Interviewer: A phenylalanine on a loop, beside a sheet rich in nonpolar side chains, marks this site. The target is a eumetazoan alpha-amylase/branching enzyme C-terminal all beta domain-containing protein.

Its sequence, possibly a single domain, is: MTTADEKDKVIVFERANVMFVFNFHPSNSYSDYRIAAGPNGKYRIKLDSDAKQYGGHGRLDTDTEFFTEQEPFKGVNDQWRPHSLKVYIPCRTALVLANEELDYCY

The 64-residue starting minibinder is: SDKEKQEMIDIIKENIDRFSRGAKKVENTDPELAKVMKEAIRPLKAILRFLQSGGSLDFLFFLQ

Here is the predicted structure of the unmutated complex.
Amino acid sequence: MTTADEKDKVIVFERANVMFVFNFHPSNSYSDYRIAAGPNGKYRIKLDSDAKQYGGHGRLDTDTEFFTEQEPFKGVNDQWRPHSLKVYIPCRTALVLANEELDYCY
Amino acid sequence: SDKEKQEMIDIIKENIDRFSRGAKKVENTDPELAKVMKEAIRPLKAILRFLQSGGSLDFLFFLQ
């Protein structure tokens, strides 16, 4: 897990160069929420539980691209990560982001 | 704090349900997408089981 914030109800897992971003808050959505990223590069949305096809509100454009910034960010356990992403995380939503340069299995 | 935990549980269940139904719908036509949905379900279920068994929010965020 690379980010966890009890106040914000946000949990981020990183596995096999895929990031799982969960916002478990019932009403708070976060614009430009900074999360620690392992691999540098461009990230795309692989899944968005807020997409209308899954019964969500469609608050995200699934074609959105995210680029890491060289702004060090302290992850869980006080470990600094050299890169971070800023993402919009709608409330009640689970996102799966994948690094485009690293086309992976899970 | 009990209200917050129950709200989280409800949200987690909603997301698991969405991805479970989605994976079933596409498993024959887009098996790669179904696989991604199943990989998202695994951590969601793990968190759900922890909270439903009496796990605390503080402990959840501390262990991560």
């Amino acid at each position: 897990m690379t980010t966890a914030d009890e106040k914000d109800k946000v949990i981020v897992f990183e596995r096999a160069n895929v990031m799982f971003v969960f916002n478990f808050h019932p009403s708070n959505s976060y614009s430009d929420y900074r999360i620690a990223a392992g691999p540098n590069g461009k990230y795309r949305i692989k899944l968005d539980s807020d997409a209308k096809q899954y019964g969500g509100h469609g608050r995200l454009d699934t074609d959105t691209e995210f680029f890491t910034e060289q702004e060090p960010f302290k992850g869980v356990n006080d470990q600094w990560r050299p890169h971070s992403l800023k993402v919009y995380i709608p409330c009640r939503t689970a996102l799966v982001l994948a690094n485009e340069e690293l086309d992976y299995c899970y | 704090s009990d209200k917050e935990k129950q709200e989280m549980i409800d949200i987690i269940k909603e997301n698991i349900d969405r991805f479970s139904r989605g994976a079933k719908k596409v498993e024959n036509t887009d098996p790669e997408l179904a696989k991604v949905m199943k990989e998202a379900i695994r951590p969601l279920k793990a968190i759900l089981r922890f909270l439903q068994s009496g796990g605390s929010l503080d402990f959840l965020f501390f262990l991560q």

How do they meet?

Designer: That phenylalanine is the target's F24, surrounded by binder M8, I11, I12, L44 and I47. Binder helix 1 also makes polar contacts around target S49 and R92, helix 2 crosses the sheet, and helix 3 lies near target E6. Every structure and binding outcome here is computed by a predictive model, not measured.

Interviewer: How does the first step, V36F+E39A, look for binding?

Designer: Unremarkable, with predicted binding unchanged. F36 reaches target V18, V96, Y104 and Y106, but both it and binder L33 leave target L47, so gains may offset losses. The starting design remains the current lead.

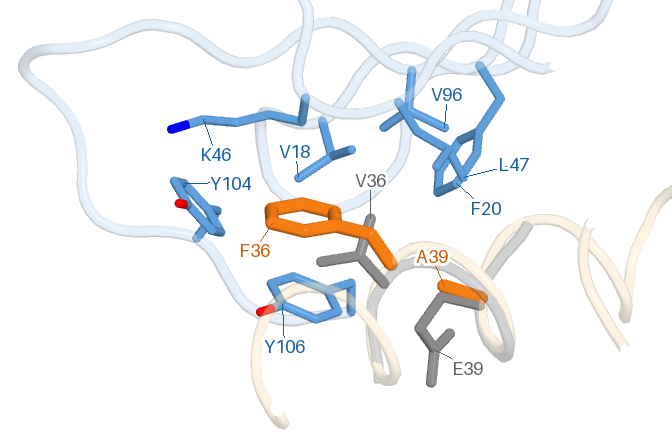
V36F+E39A near target V18, L47, V96 and Y106, with old side chains gray, new ones orange and target residues blue. Here and below, any dashes link polar atoms that lie close in one sampled model; the description keeps to bonds found in a majority of the models.

Interviewer: Rate E32K+V36L+L57I: helps, hurts, or neutral?

Designer: Helps, in the prediction. K32 finds target Y104, L36 keeps target K46 and L47 while adding V96 and Y106, and I57 settles against target E6. Broader packing may explain the gain, though no replacement is isolated. All three carry forward.

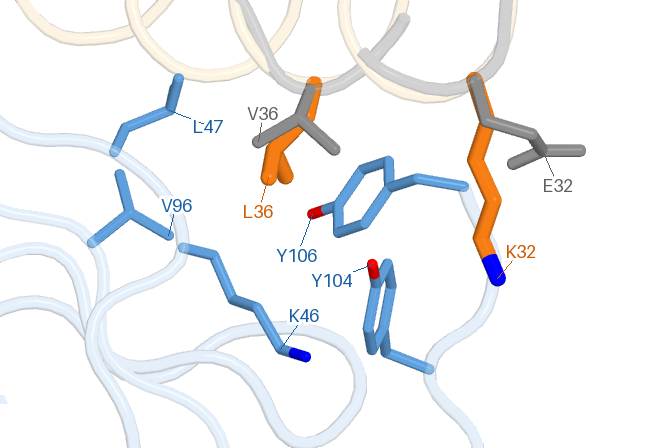
V36L and E32K with target K46, L47, V96, Y104 and Y106.

Interviewer: Is M37L+P43I+S56A worse at binding than the current lead?

Designer: No, it is predicted to be equivalent, so the lead stays. L37 covers target L47 and Y54 as methionine does, I43 adds target F20, and position 56 remains off the interface.

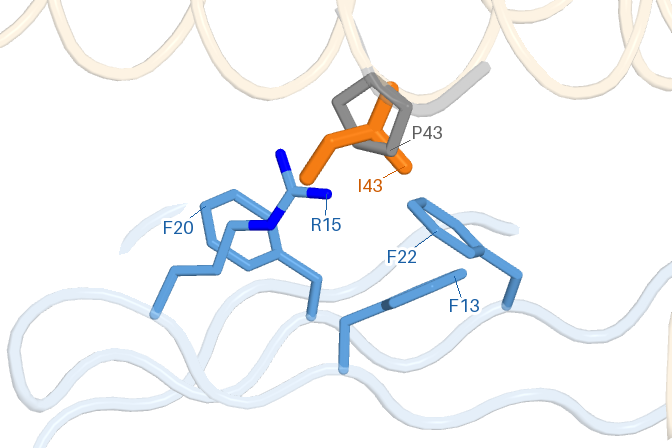
P43I beside target F13, F20 and F22.

Interviewer: Is I12V+D58L+F61Q a stronger binder than the current lead?

Designer: No, it is modelled as weaker and is dropped. V12 still meets target F24, but Q61 gives up the phenyl ring's packing against target A4, D5, E6, K9 and I11, which may contribute.

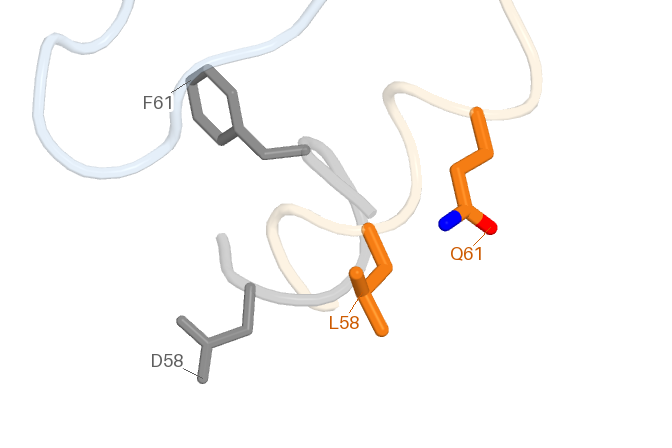
F61Q and D58L, with the old binder laid onto the new pose.

Interviewer: What happens to affinity with M8T+G22Y+E39Y?

Designer: Predicted affinity holds steady, and so does the lead. Y22 rests against target Y54, which glycine only grazes. Meanwhile T8 loses target K9, and Y39 trades a salt bridge with target R15 for contact with F20, perhaps an even exchange overall.

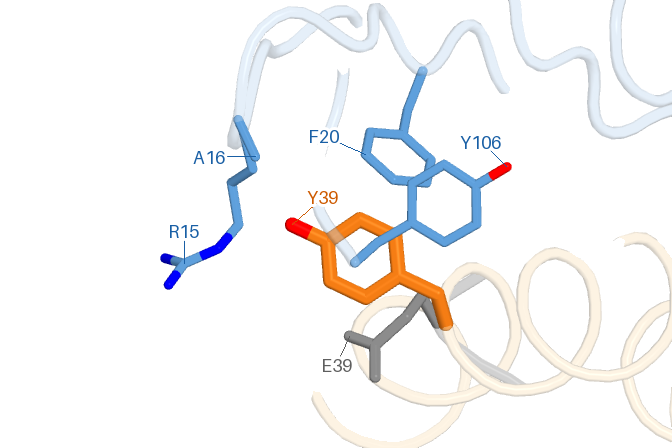
E39Y near target R15, F20 and Y106.

Interviewer: Before I put I12R+L44A+L60F on the order sheet, does it hurt binding?

Designer: Yes, predicted binding suffers, so leave it off. A44 no longer reaches target F22 and F24, F60 loses target I11, and the binder shifts. Removing leucine from that aromatic patch is a plausible cause, though R12 also brings a charge beside it.

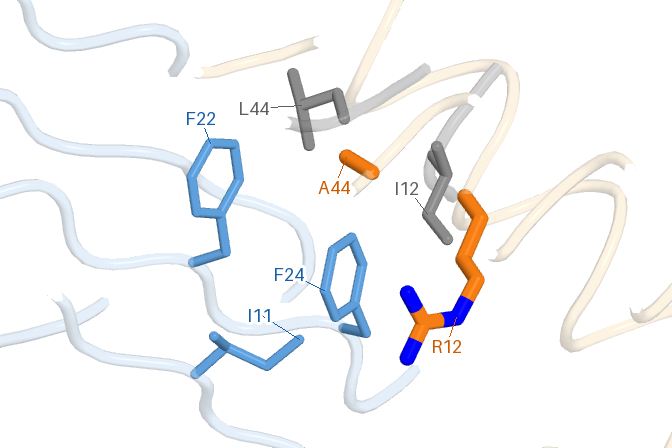
I12R and L44A with target I11, F22 and F24.

Interviewer: How does R18I+L36I+F61I look?

Designer: Poor; computed binding deteriorates, and the lead stands. I18 still lies against target S49 and Y54, but its side chain cannot donate arginine's hydrogen bonds to the backbone there and at G55. I36 loses target K46 and L47, and I61 leaves the ring's patch, so several causes are possible.

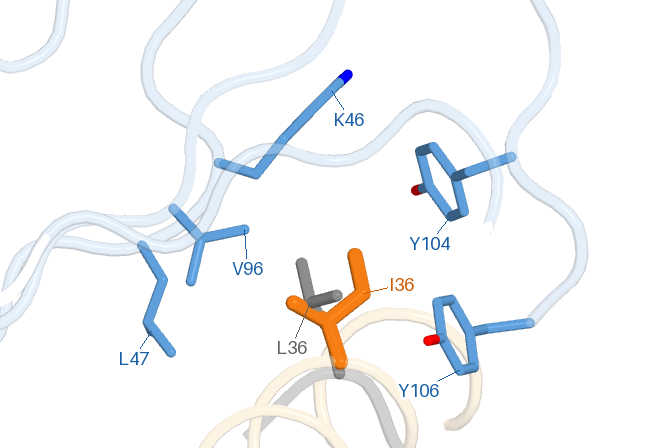
L36I among target K46, L47, V96 and Y104.

Interviewer: Does K32V+L33A help, hurt, or come out neutral?

Designer: Neutral, as modelled, and it isn't kept. V32 lets go of target Y104, and A33 only brushes target L47. Those contacts appear dispensable here.

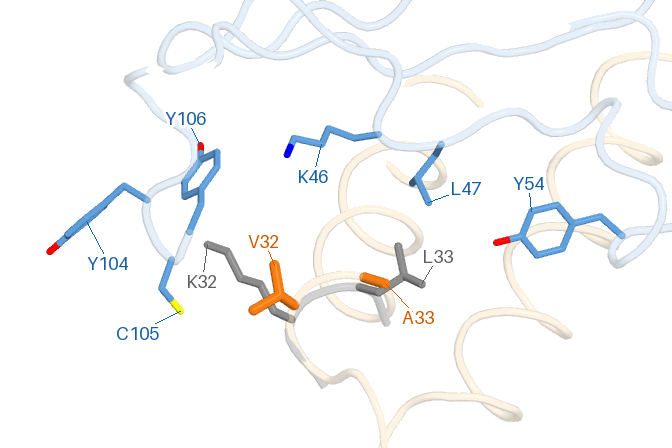
L33A and K32V near target L47, Y104 and C105.

Interviewer: Is E39A+D58A+F61G worse than the current lead?

Designer: No, predicted binding is equivalent, and the lead is unchanged. A39 loses the salt bridge to target R15, and G61 loses nearly all the ring's packing. A58 removes a negative charge near target E6, which might compensate, but the contacts don't fully explain this tolerance.

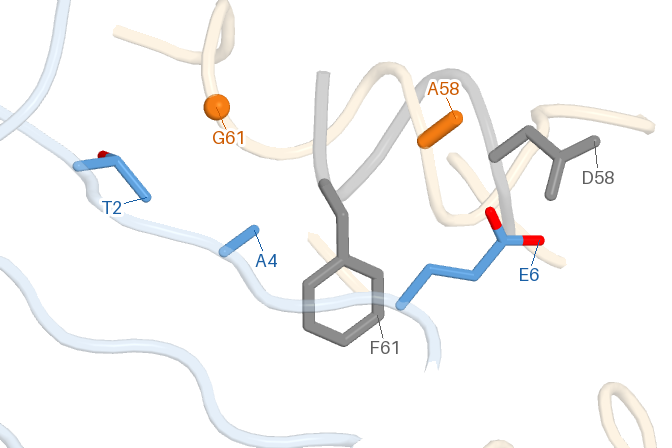
F61G and D58A near target T2, A4 and E6, with the old binder laid onto the new pose.

Interviewer: Does R18K+L33W+E39G make a stronger binder?

Designer: No, a weaker one by prediction, so it is set aside. K18 keeps the charge and the bond to target S49's backbone but misses Y54 and G55. Arginine's branched tip probably bridges acceptors that lysine cannot span. The step also adds bulk at target K46 and L47 and removes the bridge to R15, clouding the cause.

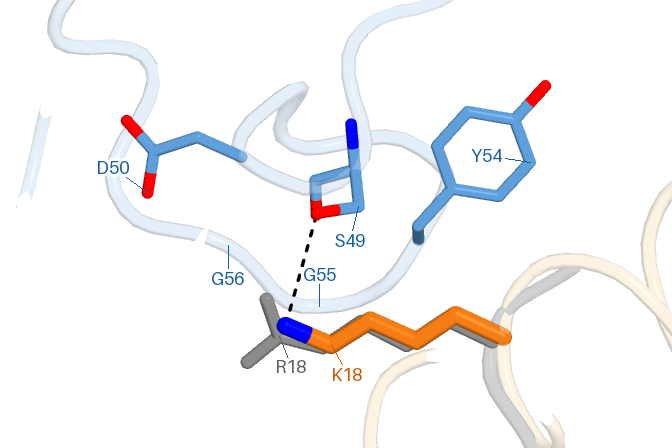
R18K beside target S49, Y54 and G55.

Interviewer: What happens to affinity when I12M+R18Y+L44N goes in?

Designer: Predicted affinity falls, and the lead stays. Y18 makes none of arginine's backbone bonds, and nearby binder N15 loses its bonds to target S49, R92 and A94. Polar N44 keeps target F22 but loses F24. Both the polar network and the nonpolar patch seem disturbed.

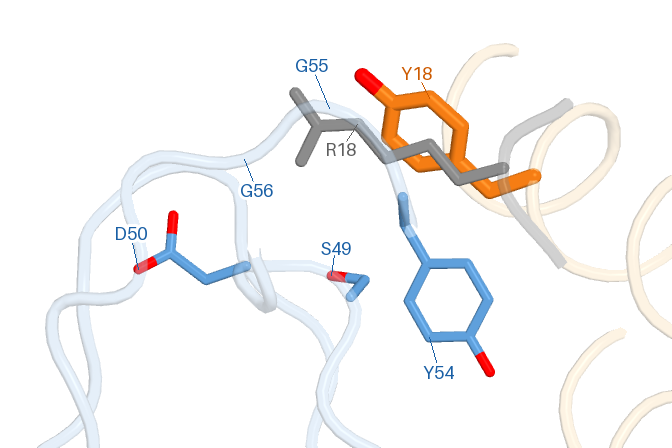
R18Y beside target S49, Y54 and G55.

Interviewer: Before I order L33V+E39Q+D58E, does it hurt binding?

Designer: No, it's expected to be essentially neutral, and it isn't adopted. V33 only skims target L47, Q39 gives up the salt bridge with target R15, and E58 hardly meets target E6. Again that bridge looks optional.

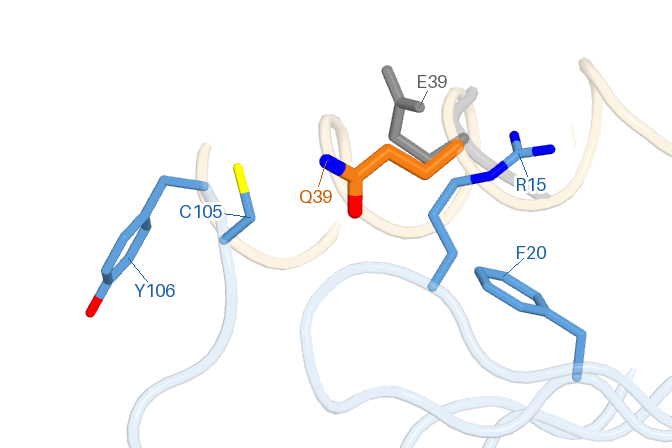
E39Q near target R15, F20 and Y106.

Interviewer: How does I12M+R18L+K35R look for binding?

Designer: Very poor; predicted binding deteriorates sharply, and it is dropped. M12 and R35 preserve contact with target F24 and Y106, respectively. L18 adds target L47 but forfeits the backbone bonds, while binder N15 loses its bonds to target S49 and R92. Nonpolar contact seems a poor substitute for that network.

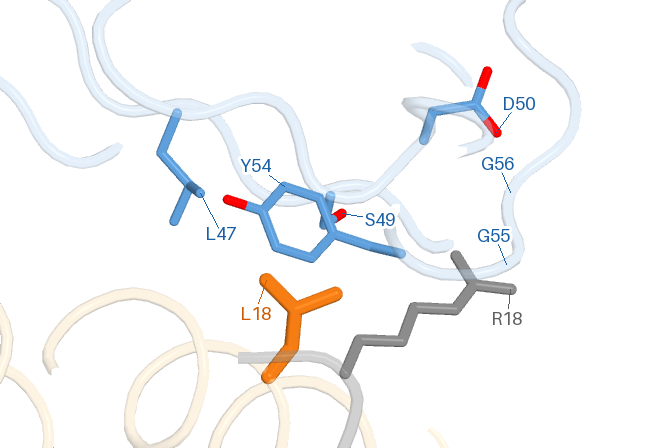
R18L with target L47, S49, Y54 and G55.

Interviewer: Rate E7D+M37L+D58A: helps, hurts, or neutral?

Designer: Helps, by prediction, and this becomes the current lead. D7 sits against target P26, and A58 removes a like charge near target E6. L37 keeps target L47 but releases Y54, while binder F19 gains target F20, F22 and V96. Less repulsion and repacking may both contribute, though M37L and D58A each also appear in a neutral step.

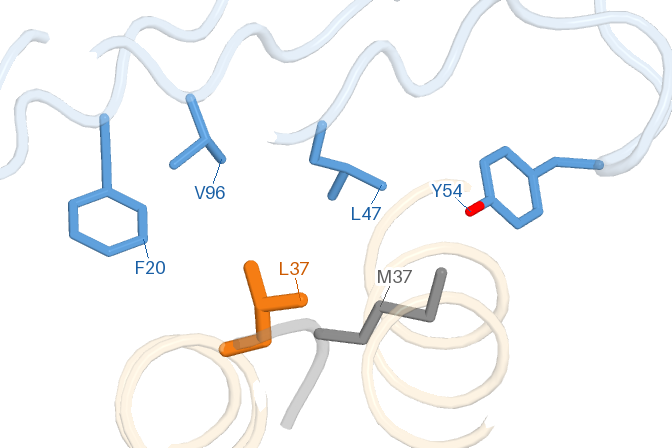
M37L among target F20, L47, Y54 and V96.

Interviewer: Is E14H+R18L+E39L worse at binding than that lead?

Designer: Yes, it is predicted to be far worse and isn't kept. H14 loses the salt bridge to target R92, L39 the one to target R15, and L18 the backbone bonds. Binder N15 also loses its bond to target S49. The combined polar losses probably explain the large drop.

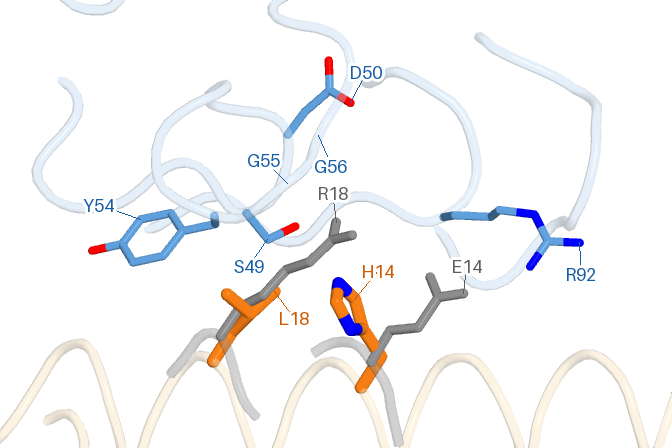
R18L and E14H with target S49, Y54, G55 and R92.

Interviewer: Is A40T+F61D a stronger binder than the current lead?

Designer: No, far weaker in the model, so the lead stands. T40 still meets target F20, but D61 holds none of the ring's contacts. A carboxylate near target D5 and E6 is plausibly repelled, although threonine's extra bulk could also matter.

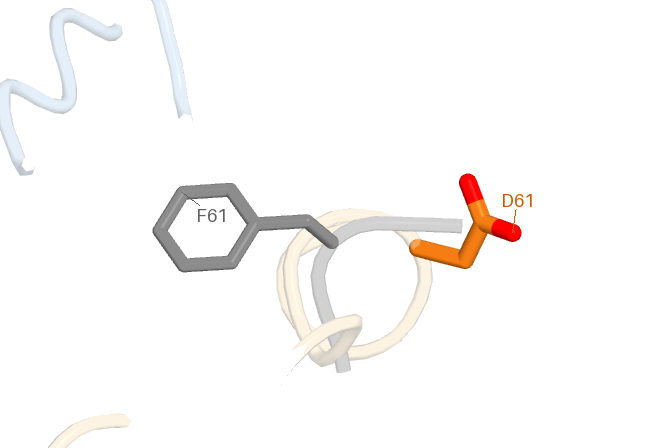
F61D, with the old binder laid onto the new pose.

Interviewer: What does K35R+L60A do to affinity?

Designer: Predicted affinity rises, and both replacements carry forward. R35 lies against target Y106, which lysine only grazes in the preceding lead; arginine's flat, charged tip generally suits aromatic rings. Position 60 has no lasting contact either way, but binder I57 gains target K9 and binder Q64 gains target I11. Either replacement could be responsible.

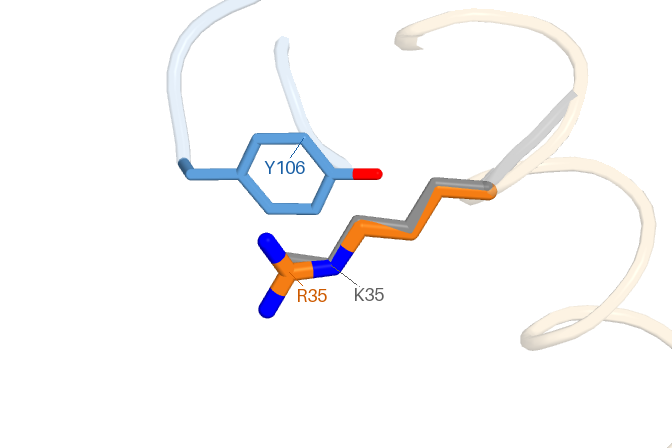
K35R beside target Y106.

Interviewer: Before E39N+F61Y goes on the order sheet, does it hurt binding?

Designer: Yes, modelled binding suffers, so it stays off. N39 swaps the salt bridge with target R15 for a backbone hydrogen bond. Y61 keeps phenylalanine's partners, while binder P43, L44 and I57 lose target F13, F24 and K9, respectively. The fit may loosen, but the local contacts don't show why.

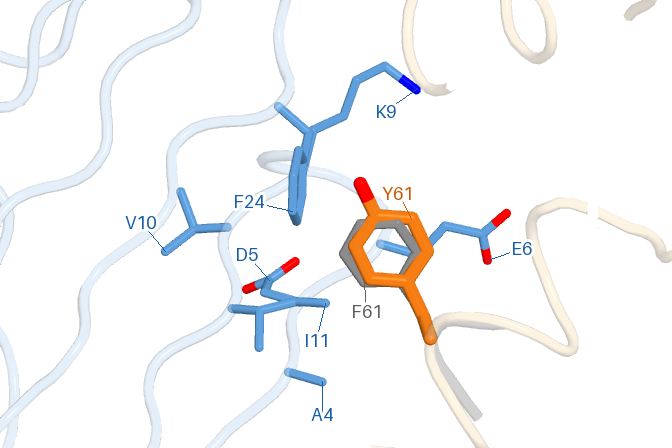
F61Y with target A4, D5, E6, K9 and I11.

Interviewer: How does I11V+E39K+F61L look?

Designer: Very poor; predicted binding deteriorates greatly, and it is discarded. The shorter V11 loses target P26, K39 replaces a partner for target R15 with a like charge, and L61 only brushes target A4, D5 and I11. Losses across all three helices may add up.

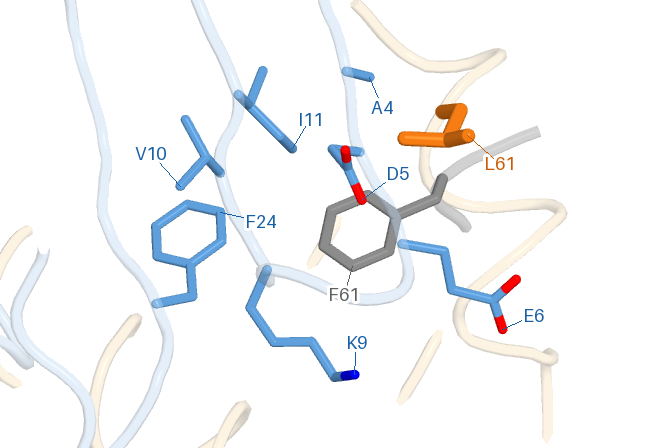
F61L with target A4, D5, E6, K9 and I11.

Interviewer: Which design is best overall?

Designer: The one carrying E7D+E32K+K35R+V36L+M37L+L57I+D58A+L60A. It is predicted to bind far better than the start, with a confidently modelled interface.

Its sequence is: SDKEKQDMIDIIKENIDRFSRGAKKVENTDPKLARLLKEAIRPLKAILRFLQSGGSIAFAFFLQ

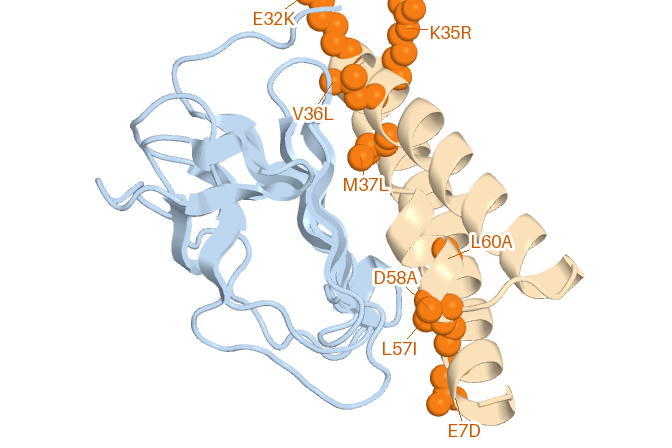
The final complex, with the target pale blue, the binder pale orange and side chains that differ from the start as orange spheres.

Interviewer: So what does this target want from a binder?

Designer: On helix 1, the predictions favor a polar network: R18 bonding to the backbone of target S49, Y54 and G55, N15 bonding to target S49 and R92, and E14 pairing with target R92. Every step replacing R18 fares worse, even with lysine, although other replacements always accompany it.

They also favor nonpolar cover, with binder M8, I11, I12 and L44 around target F24, and binder F19 and L37 over target L47 and V96. In the best design, binder K32, R35 and L36 rest against the target's Y104 and Y106 region, and position 58 is uncharged. Phenylalanine is the safest choice at binder 61, though one combination tolerates glycine. Binder 33 and 39 accept varied side chains in several steps.

The predictions argue against stripping helix 1 of its hydrogen bonds, making binder 44 small or polar, and putting an acid at binder 61, near the target's D5 and E6.